Interviewer: The target is lactate dehydrogenase from Fructilactobacillus, possibly just one domain of it, and the binder is a 63-residue miniprotein.

Target: MAENIREPLMQFRMAINDIISRGFNGKIMIDCPHDEIFVYFAAYFSGLDVKKIIGLGTLPQEIILREALVRKFNVSGDDINVNTLGLNTHNLVAWSRVYIGPSTLLSYIADDSENYDDKIINNFSEQIGNHKIVSNSVIQSKAVMRLLTCVYGENSLICSVTSLKKENDKLSLSLGPKLVNQFGIFRSINLQLADNEQEELTHDAEWSMDIIENIKKGNKNGKKN

Starting binder: MDENIEKADVVIVMPRGEFREFQRENAGMDDDEFTAYFNRYLRLLVKERKDAGYNTRIVVVRR

A model of the two together, with the target as the first chain:
Amino acid sequence: MAENIREPLMQFRMAINDIISRGFNGKIMIDCPHDEIFVYFAAYFSGLDVKKIIGLGTLPQEIILREALVRKFNVSGDDINVNTLGLNTHNLVAWSRVYIGPSTLLSYIADDSENYDDKIINNFSEQIGNHKIVSNSVIQSKAVMRLLTCVYGENSLICSVTSLKKENDKLSLSLGPKLVNQFGIFRSINLQLADNEQEELTHDAEWSMDIIENIKKGNKNGKKN
Amino acid sequence: MDENIEKADVVIVMPRGEFREFQRENAGMDDDEFTAYFNRYLRLLVKERKDAGYNTRIVVVRR
Repeated sequence: MAENIREPLMQFRMAINDIISRGFNGKIMIDCPHDEIFVYFAAYFSGLDVKKIIGLGTLPQEIILREALVRKFNVSGDDINVNTLGLNTHNLVAWSRVYIGPSTLLSYIADDSENYDDKIINNFSEQIGNHKIVSNSVIQSKAVMRLLTCVYGENSLICSVTSLKKENDKLSLSLGPKLVNQFGIFRSINLQLADNEQEELTHDAEWSMDIIENIKKGNKNGKKN
Repeated sequence: MDENIEKADVVIVMPRGEFREFQRENAGMDDDEFTAYFNRYLRLLVKERKDAGYNTRIVVVRR
């Protein structure tokens, strides 16, 4: 994994430095695989307020899942409440918190005698897991548009964008739902997860920070970590 | 560099170092063709925002 990011990260550093050196003081939106790493280093390289640095995170996969739920249940996307979580290369879904109108997805599955809940959930998980960030420009552009309406003050959105928090000058990865509005990453939203979901999310955060710290220590030649 | 970046309200940065996944389909990859497709789509989005008074820029970061 680190070798797949090494070259892009060096080129990314140069682009961020160039942007900042010109006096840019707006918001940076990051659209790439493993954006948890690039979001971290955007803050690390730039010194911008962390709320101004927004990775698309799992919002593209959330759009895919919402569209799949629209097709499955024949309802408007506005009637669906769903959150994807985790890393854009390792999506998690809070399945117990997925709603179709006033009722949970799980209650609909329980009432459908012809469909077993594992099969339906596995099919949805496969659809979002097959998303290829680099080559699926339509889905990525939908995510960008939704975030742009928020940062320009036309809307607000609760979604799992990739973000950071800074405490006592220490940067750390902040996974989980965020309220996004005209101020950028406005606040974290607490979402109650099943124990196994929380364990996976914690593991993803720790694993990502380990990679980031390894890059910081081994960045002697840039490309090698 | 271009003065347009420093005037932007939002810069969308797109690192593109994972081309191995579609190297077969983009052998000798025409980065300019792929970038032009993506920029054209996002350029229409950016133009819509500019007509509403917002300034958005896109930076594609190549290998």

What is the site like?

Designer: The binder's first strand pairs with a target strand running from Lys27 to Asp31. Target helices flank it, one bearing Phe12 and Ile19, another Met145, Leu148 and Tyr152. Every structure and outcome here is computed, not measured.

Interviewer: Does the first step, D9N with V13I and P15Y, weaken the interaction?

Designer: Yes, it is predicted to. Originally, binder Asp9 and Val13 pair with the target strand, while Pro15 rests against target Phe12, Cys32 and Phe38. The variant cannot be placed reliably, and no single swap can be blamed.

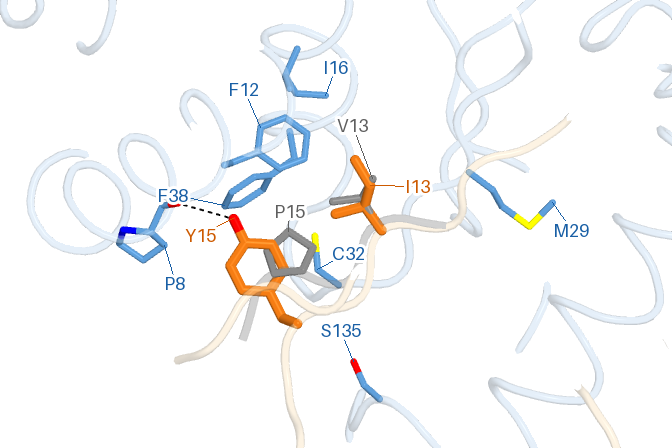
V13I and P15Y near target Phe12, Cys32 and Phe38, with old side chains gray, new ones orange and target residues blue. Only one of the repeated predictions is pictured each time, with dashes for its possible hydrogen bonds; the description keeps to bonds found in a majority of the models.

Interviewer: Does L45F impair binding?

Designer: No, predicted binding improves greatly. On the binder's second helix, leucine touches target Met145 and Leu148. Phenylalanine also reaches Tyr152 as the pose shifts, probably covering this hydrophobic patch better. This becomes the incumbent, the design that further swaps build on.

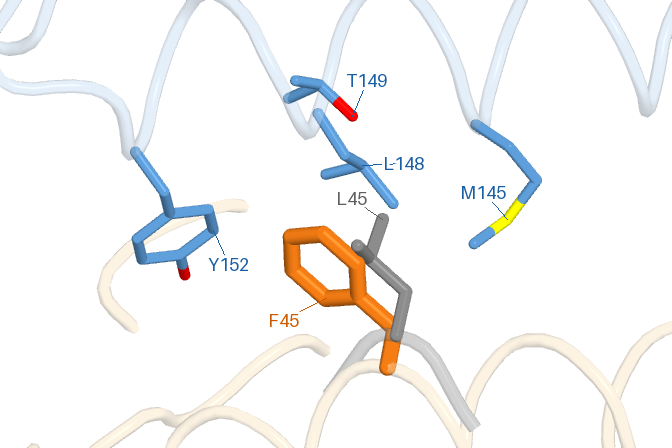
L45F beside target Met145, Leu148 and Tyr152, with the old binder overlaid on the new pose.

Interviewer: Classify V11A, R49F and Y54F together: enhancing, neutral or detrimental?

Designer: Enhancing, by prediction, and all three carry forward. Binder Ala11 keeps the strand pairing and its contact with target Phe24. Binder Phe49 trades arginine's hydrogen bond to the target backbone for wider packing across Met145, Leu148, Thr149 and Tyr152. Loop position 54, previously grazing target Glu154, now meets Tyr152. This step alone cannot divide the credit.

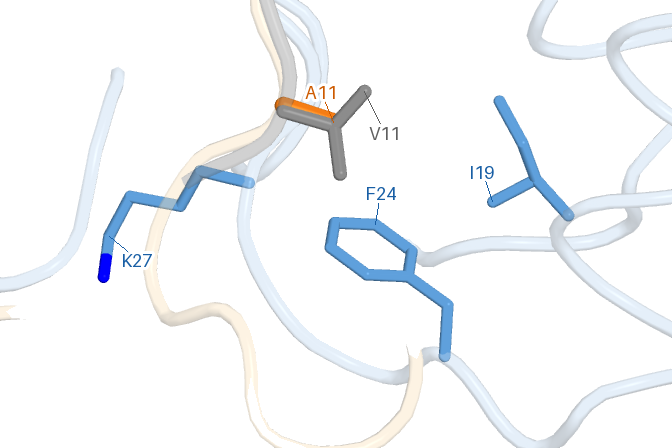
V11A beside target Ile19, Phe24 and Lys27.

Interviewer: Tell me whether M1L affects binding.

Designer: It seems to: modelled binding weakens. The binder's terminal methionine has no lasting partner, whereas leucine touches target Arg22. However, the binder shifts and its Val13 loses a backbone hydrogen bond to target Asp31, which may outweigh the gain.

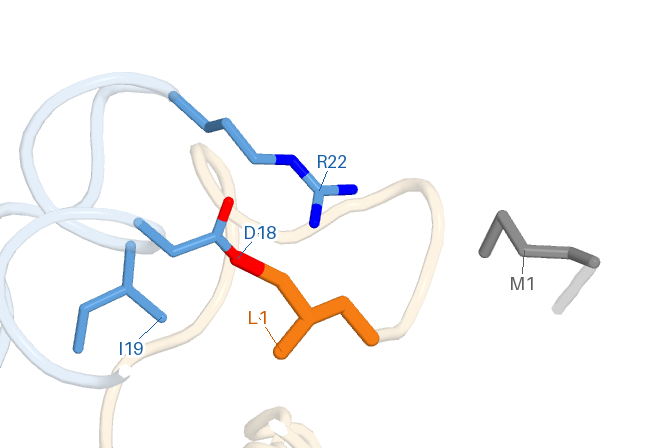
M1L near target Asp18, Ile19 and Arg22, with the old binder overlaid on the new pose.

Interviewer: Is M14Q with F54D and T56N predicted to improve on the incumbent?

Designer: No, it is a large setback. Binder Gln14 adds a hydrogen bond to target Asp31, but positions 54 and 56 both let go of target Tyr152. Aspartate plausibly suits that nonpolar patch poorly, though its effect is not isolated.

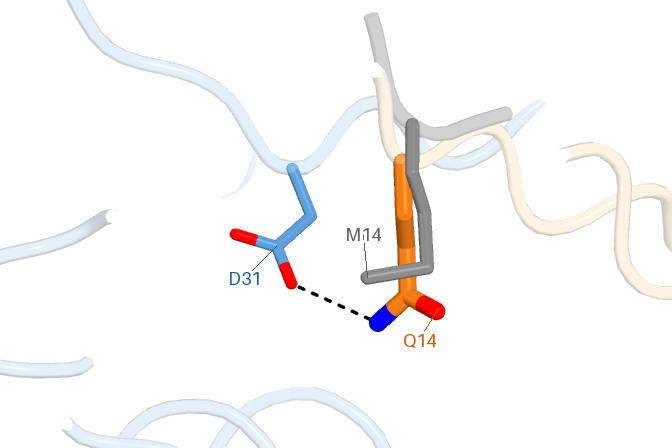
M14Q beside target Asp31.

Interviewer: Does F19W weaken the interaction?

Designer: Yes, severely in the prediction. Phe19, on the binder's first helix, lies against target Pro8 and Phe38. Tryptophan only brushes target Asp31 and Gln140 in a shifted pose, suggesting that the larger ring doesn't fit.

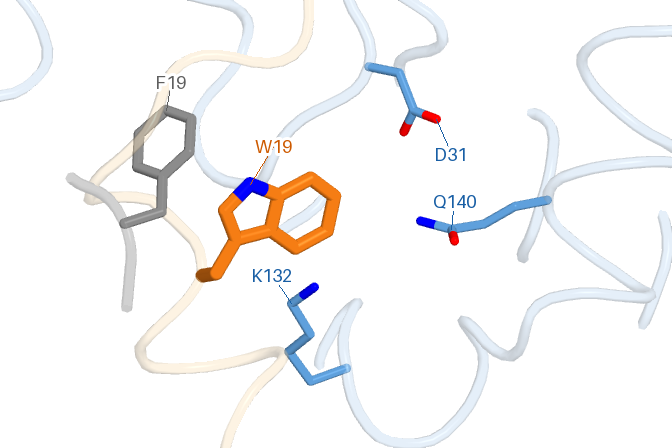
F19W near target Asp31, Lys132 and Gln140, with the old binder overlaid on the new pose.

Interviewer: Does V61I impair binding?

Designer: Yes, predicted binding is badly impaired. Either side chain on the binder's second strand touches target Gln11, Phe12 and Ala15. Perhaps the added bulk displaces the binder, since its Ile5 and Ala8 leave target Phe24.

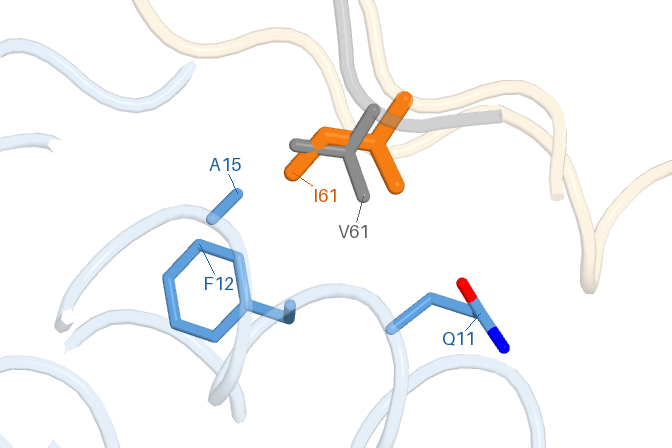
V61I against target Gln11, Phe12 and Ala15.

Interviewer: How would you classify D9E with M14R and L42F?

Designer: Strongly detrimental, as computed. In the incumbent, binder Asp9 pairs with target Lys27, Met14 touches target Asp31, and Leu42 meets target Val144. The variant has no trustworthy pose, so the cause stays unresolved.

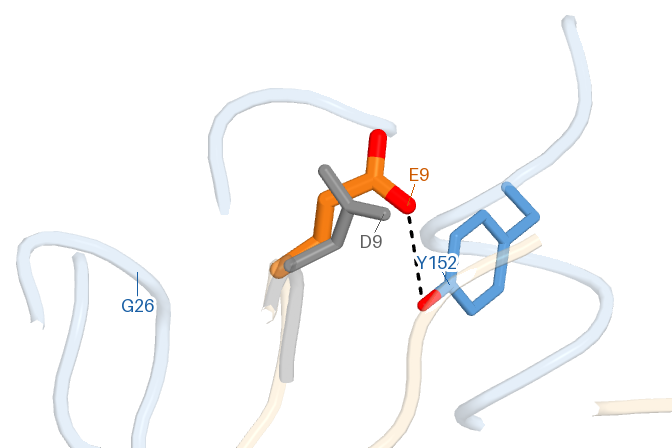
D9E near target Gly26 and Tyr152.

Interviewer: Tell me whether Q23L affects binding.

Designer: It seems to: predicted binding weakens sharply. Glutamine and leucine both touch target Pro33 from the first helix, so the local contact doesn't explain it. Farther off, binder Ile12 and Met14 lose their packing against the target strand.

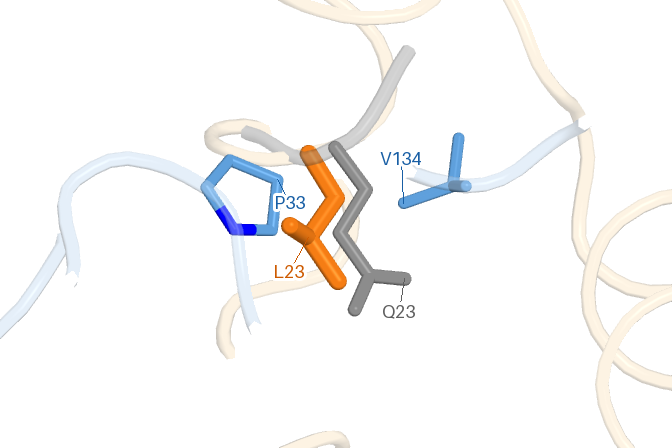
Q23L beside target Pro33 and Val134.

Interviewer: Is E6D with A27M and E48H expected to beat the incumbent?

Designer: No, it falls far behind. Binder Asp6 still touches target Gly23. The other positions, previously marginal, gain packing: Met27 on target Pro33 and Ser135, His48 on target Met145. Yet packing along the target strand is again lost, with no clear culprit.

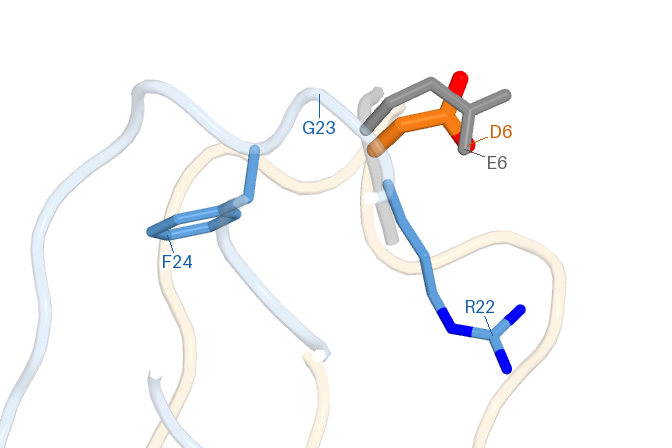
E6D beside target Arg22, Gly23 and Phe24.

Interviewer: Does A11V weaken the interaction?

Designer: Yes, restoring valine greatly weakens the modelled interaction. Strand pairing survives, as does this position's contact with target Phe24, but binder Ile5 and Ala8 lose that ring. Alanine may allow a closer fit, and this reversal suggests that it contributes to the earlier three-swap gain.

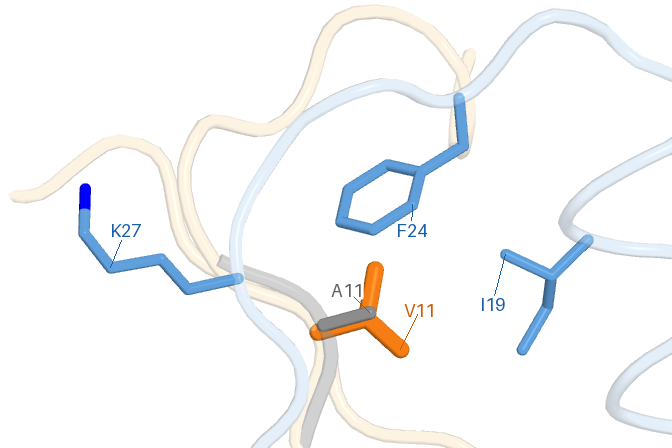
A11V beside target Ile19, Phe24 and Lys27.

Interviewer: Does M29R in the binder impair binding?

Designer: Yes, the predicted loss is large. This loop methionine lies against target Ser135, Ser137 and Gln140. Arginine instead hydrogen-bonds to the backbone of target Ile133 and Val134, while binder Glu33 loses its bonds to target Ser137. The exchange is apparently a poor one.

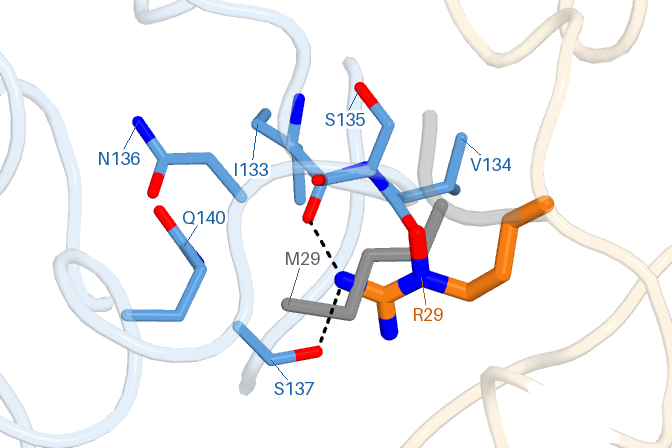
M29R near target Ile133, Val134, Ser137 and Gln140.

Interviewer: Is R62H enhancing, neutral or detrimental?

Designer: Detrimental, in the prediction. Near the binder's end, both residues merely skim target Gln11. The pose moves, but the local contacts offer no explanation.

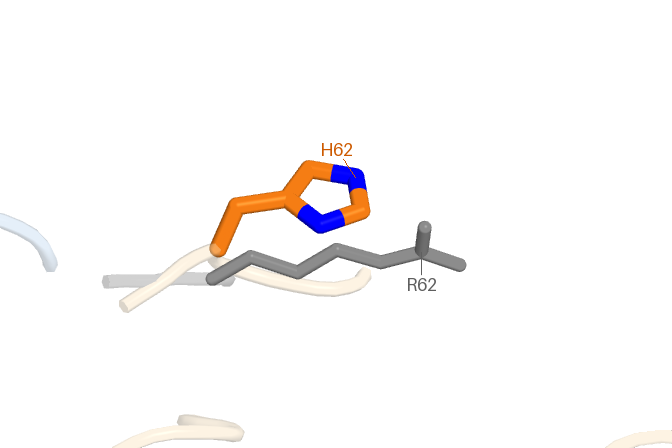
R62H, with no target residue close enough to draw.

Interviewer: Tell me whether A27E affects binding.

Designer: It doesn't appear to: predicted binding is about the same, and the incumbent stays. This first-helix alanine grazes target Val134 and Ser135, while glutamate finds no stable partner, presumably leaving its charge in water.

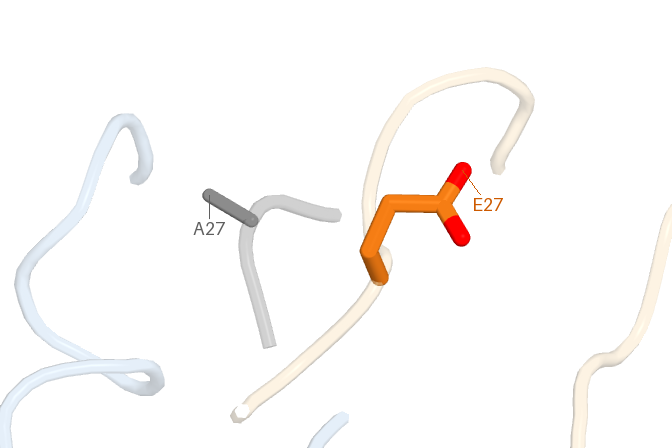
A27E, with the old binder overlaid on the new pose and no target residue close enough to draw.

Interviewer: Is E18M predicted to improve on the incumbent?

Designer: Yes, it is an improvement and carries forward. Glu18, on the binder's first helix, sits near the likewise negative target Glu7. Methionine instead nestles among target Ile5, Pro8, His34 and Phe38, probably both relieving repulsion and burying nonpolar surface.

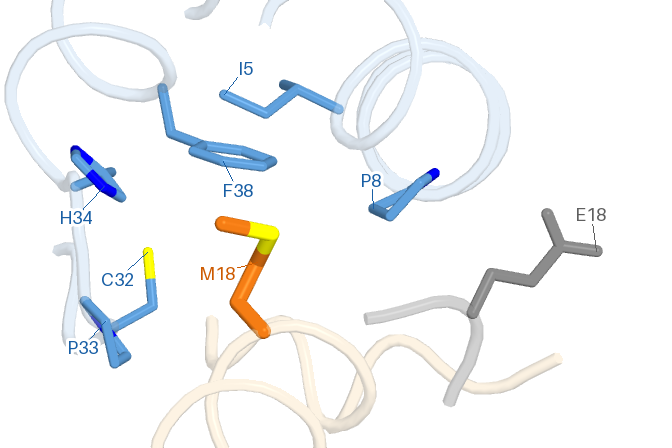
E18M among target Ile5, Pro8, His34 and Phe38, with the old binder overlaid on the new pose.

Interviewer: Does F54L weaken the interaction?

Designer: Yes, the computed interaction is much weaker. Binder Phe54 now spans target Met145, Leu148, Thr149 and Tyr152, whereas leucine scarcely reaches Tyr152. The ring's size and flat face seem to matter beyond hydrophobicity alone.

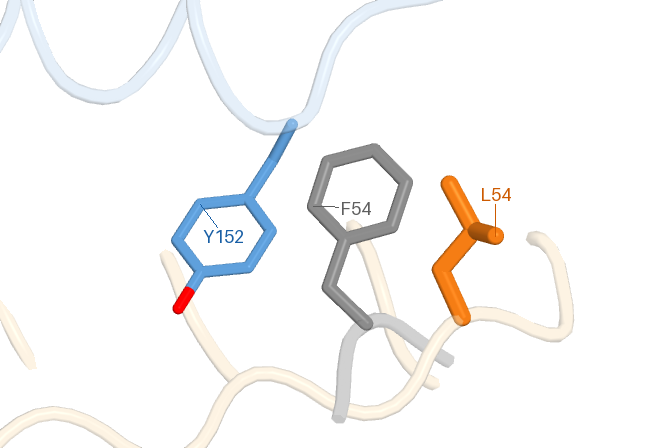
F54L beside target Tyr152.

Interviewer: Does E6Q impair binding?

Designer: No, predicted binding is left intact. Both loop residues touch target Gly23, suggesting that the charge matters little here. The incumbent keeps its glutamate.

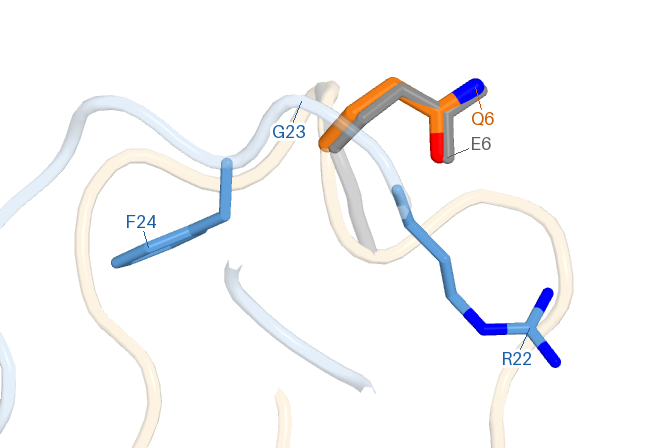
E6Q beside target Arg22, Gly23 and Phe24.

Interviewer: Which design is best overall?

Designer: The one carrying V11A, E18M, L45F, R49F and Y54F. It is predicted to bind far better than the start, with a confidently modelled interface.

Final binder: MDENIEKADVAIVMPRGMFREFQRENAGMDDDEFTAYFNRYLRLFVKEFKDAGFNTRIVVVRR

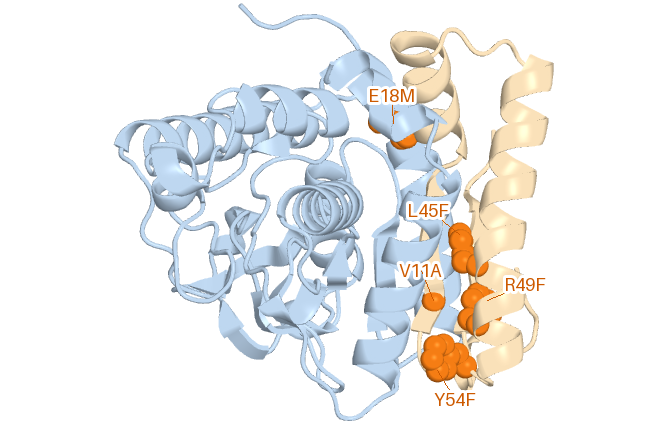
The final complex, with the target pale blue, the binder pale orange and side chains changed from the start as orange spheres.

Interviewer: What does this target want from a binder?

Designer: The predictions favor backbone pairing from binder positions 9, 11 and 13 to target Lys27, Met29 and Asp31, with a small alanine at 11. They favor phenylalanines at binder positions 45, 49 and 54 over the target helix bearing Met145, Leu148 and Tyr152, although 49 is never changed alone. On the binder's first helix, they prefer methionine to an acid at 18, near target Glu7, and phenylalanine to tryptophan at 19.

They disfavor extra bulk at binder positions 11 and 61, leucine at 23 or 54, and arginine at 29. A new local contact is no assurance of better predicted binding, particularly when pairing or packing along the target strand is lost with it.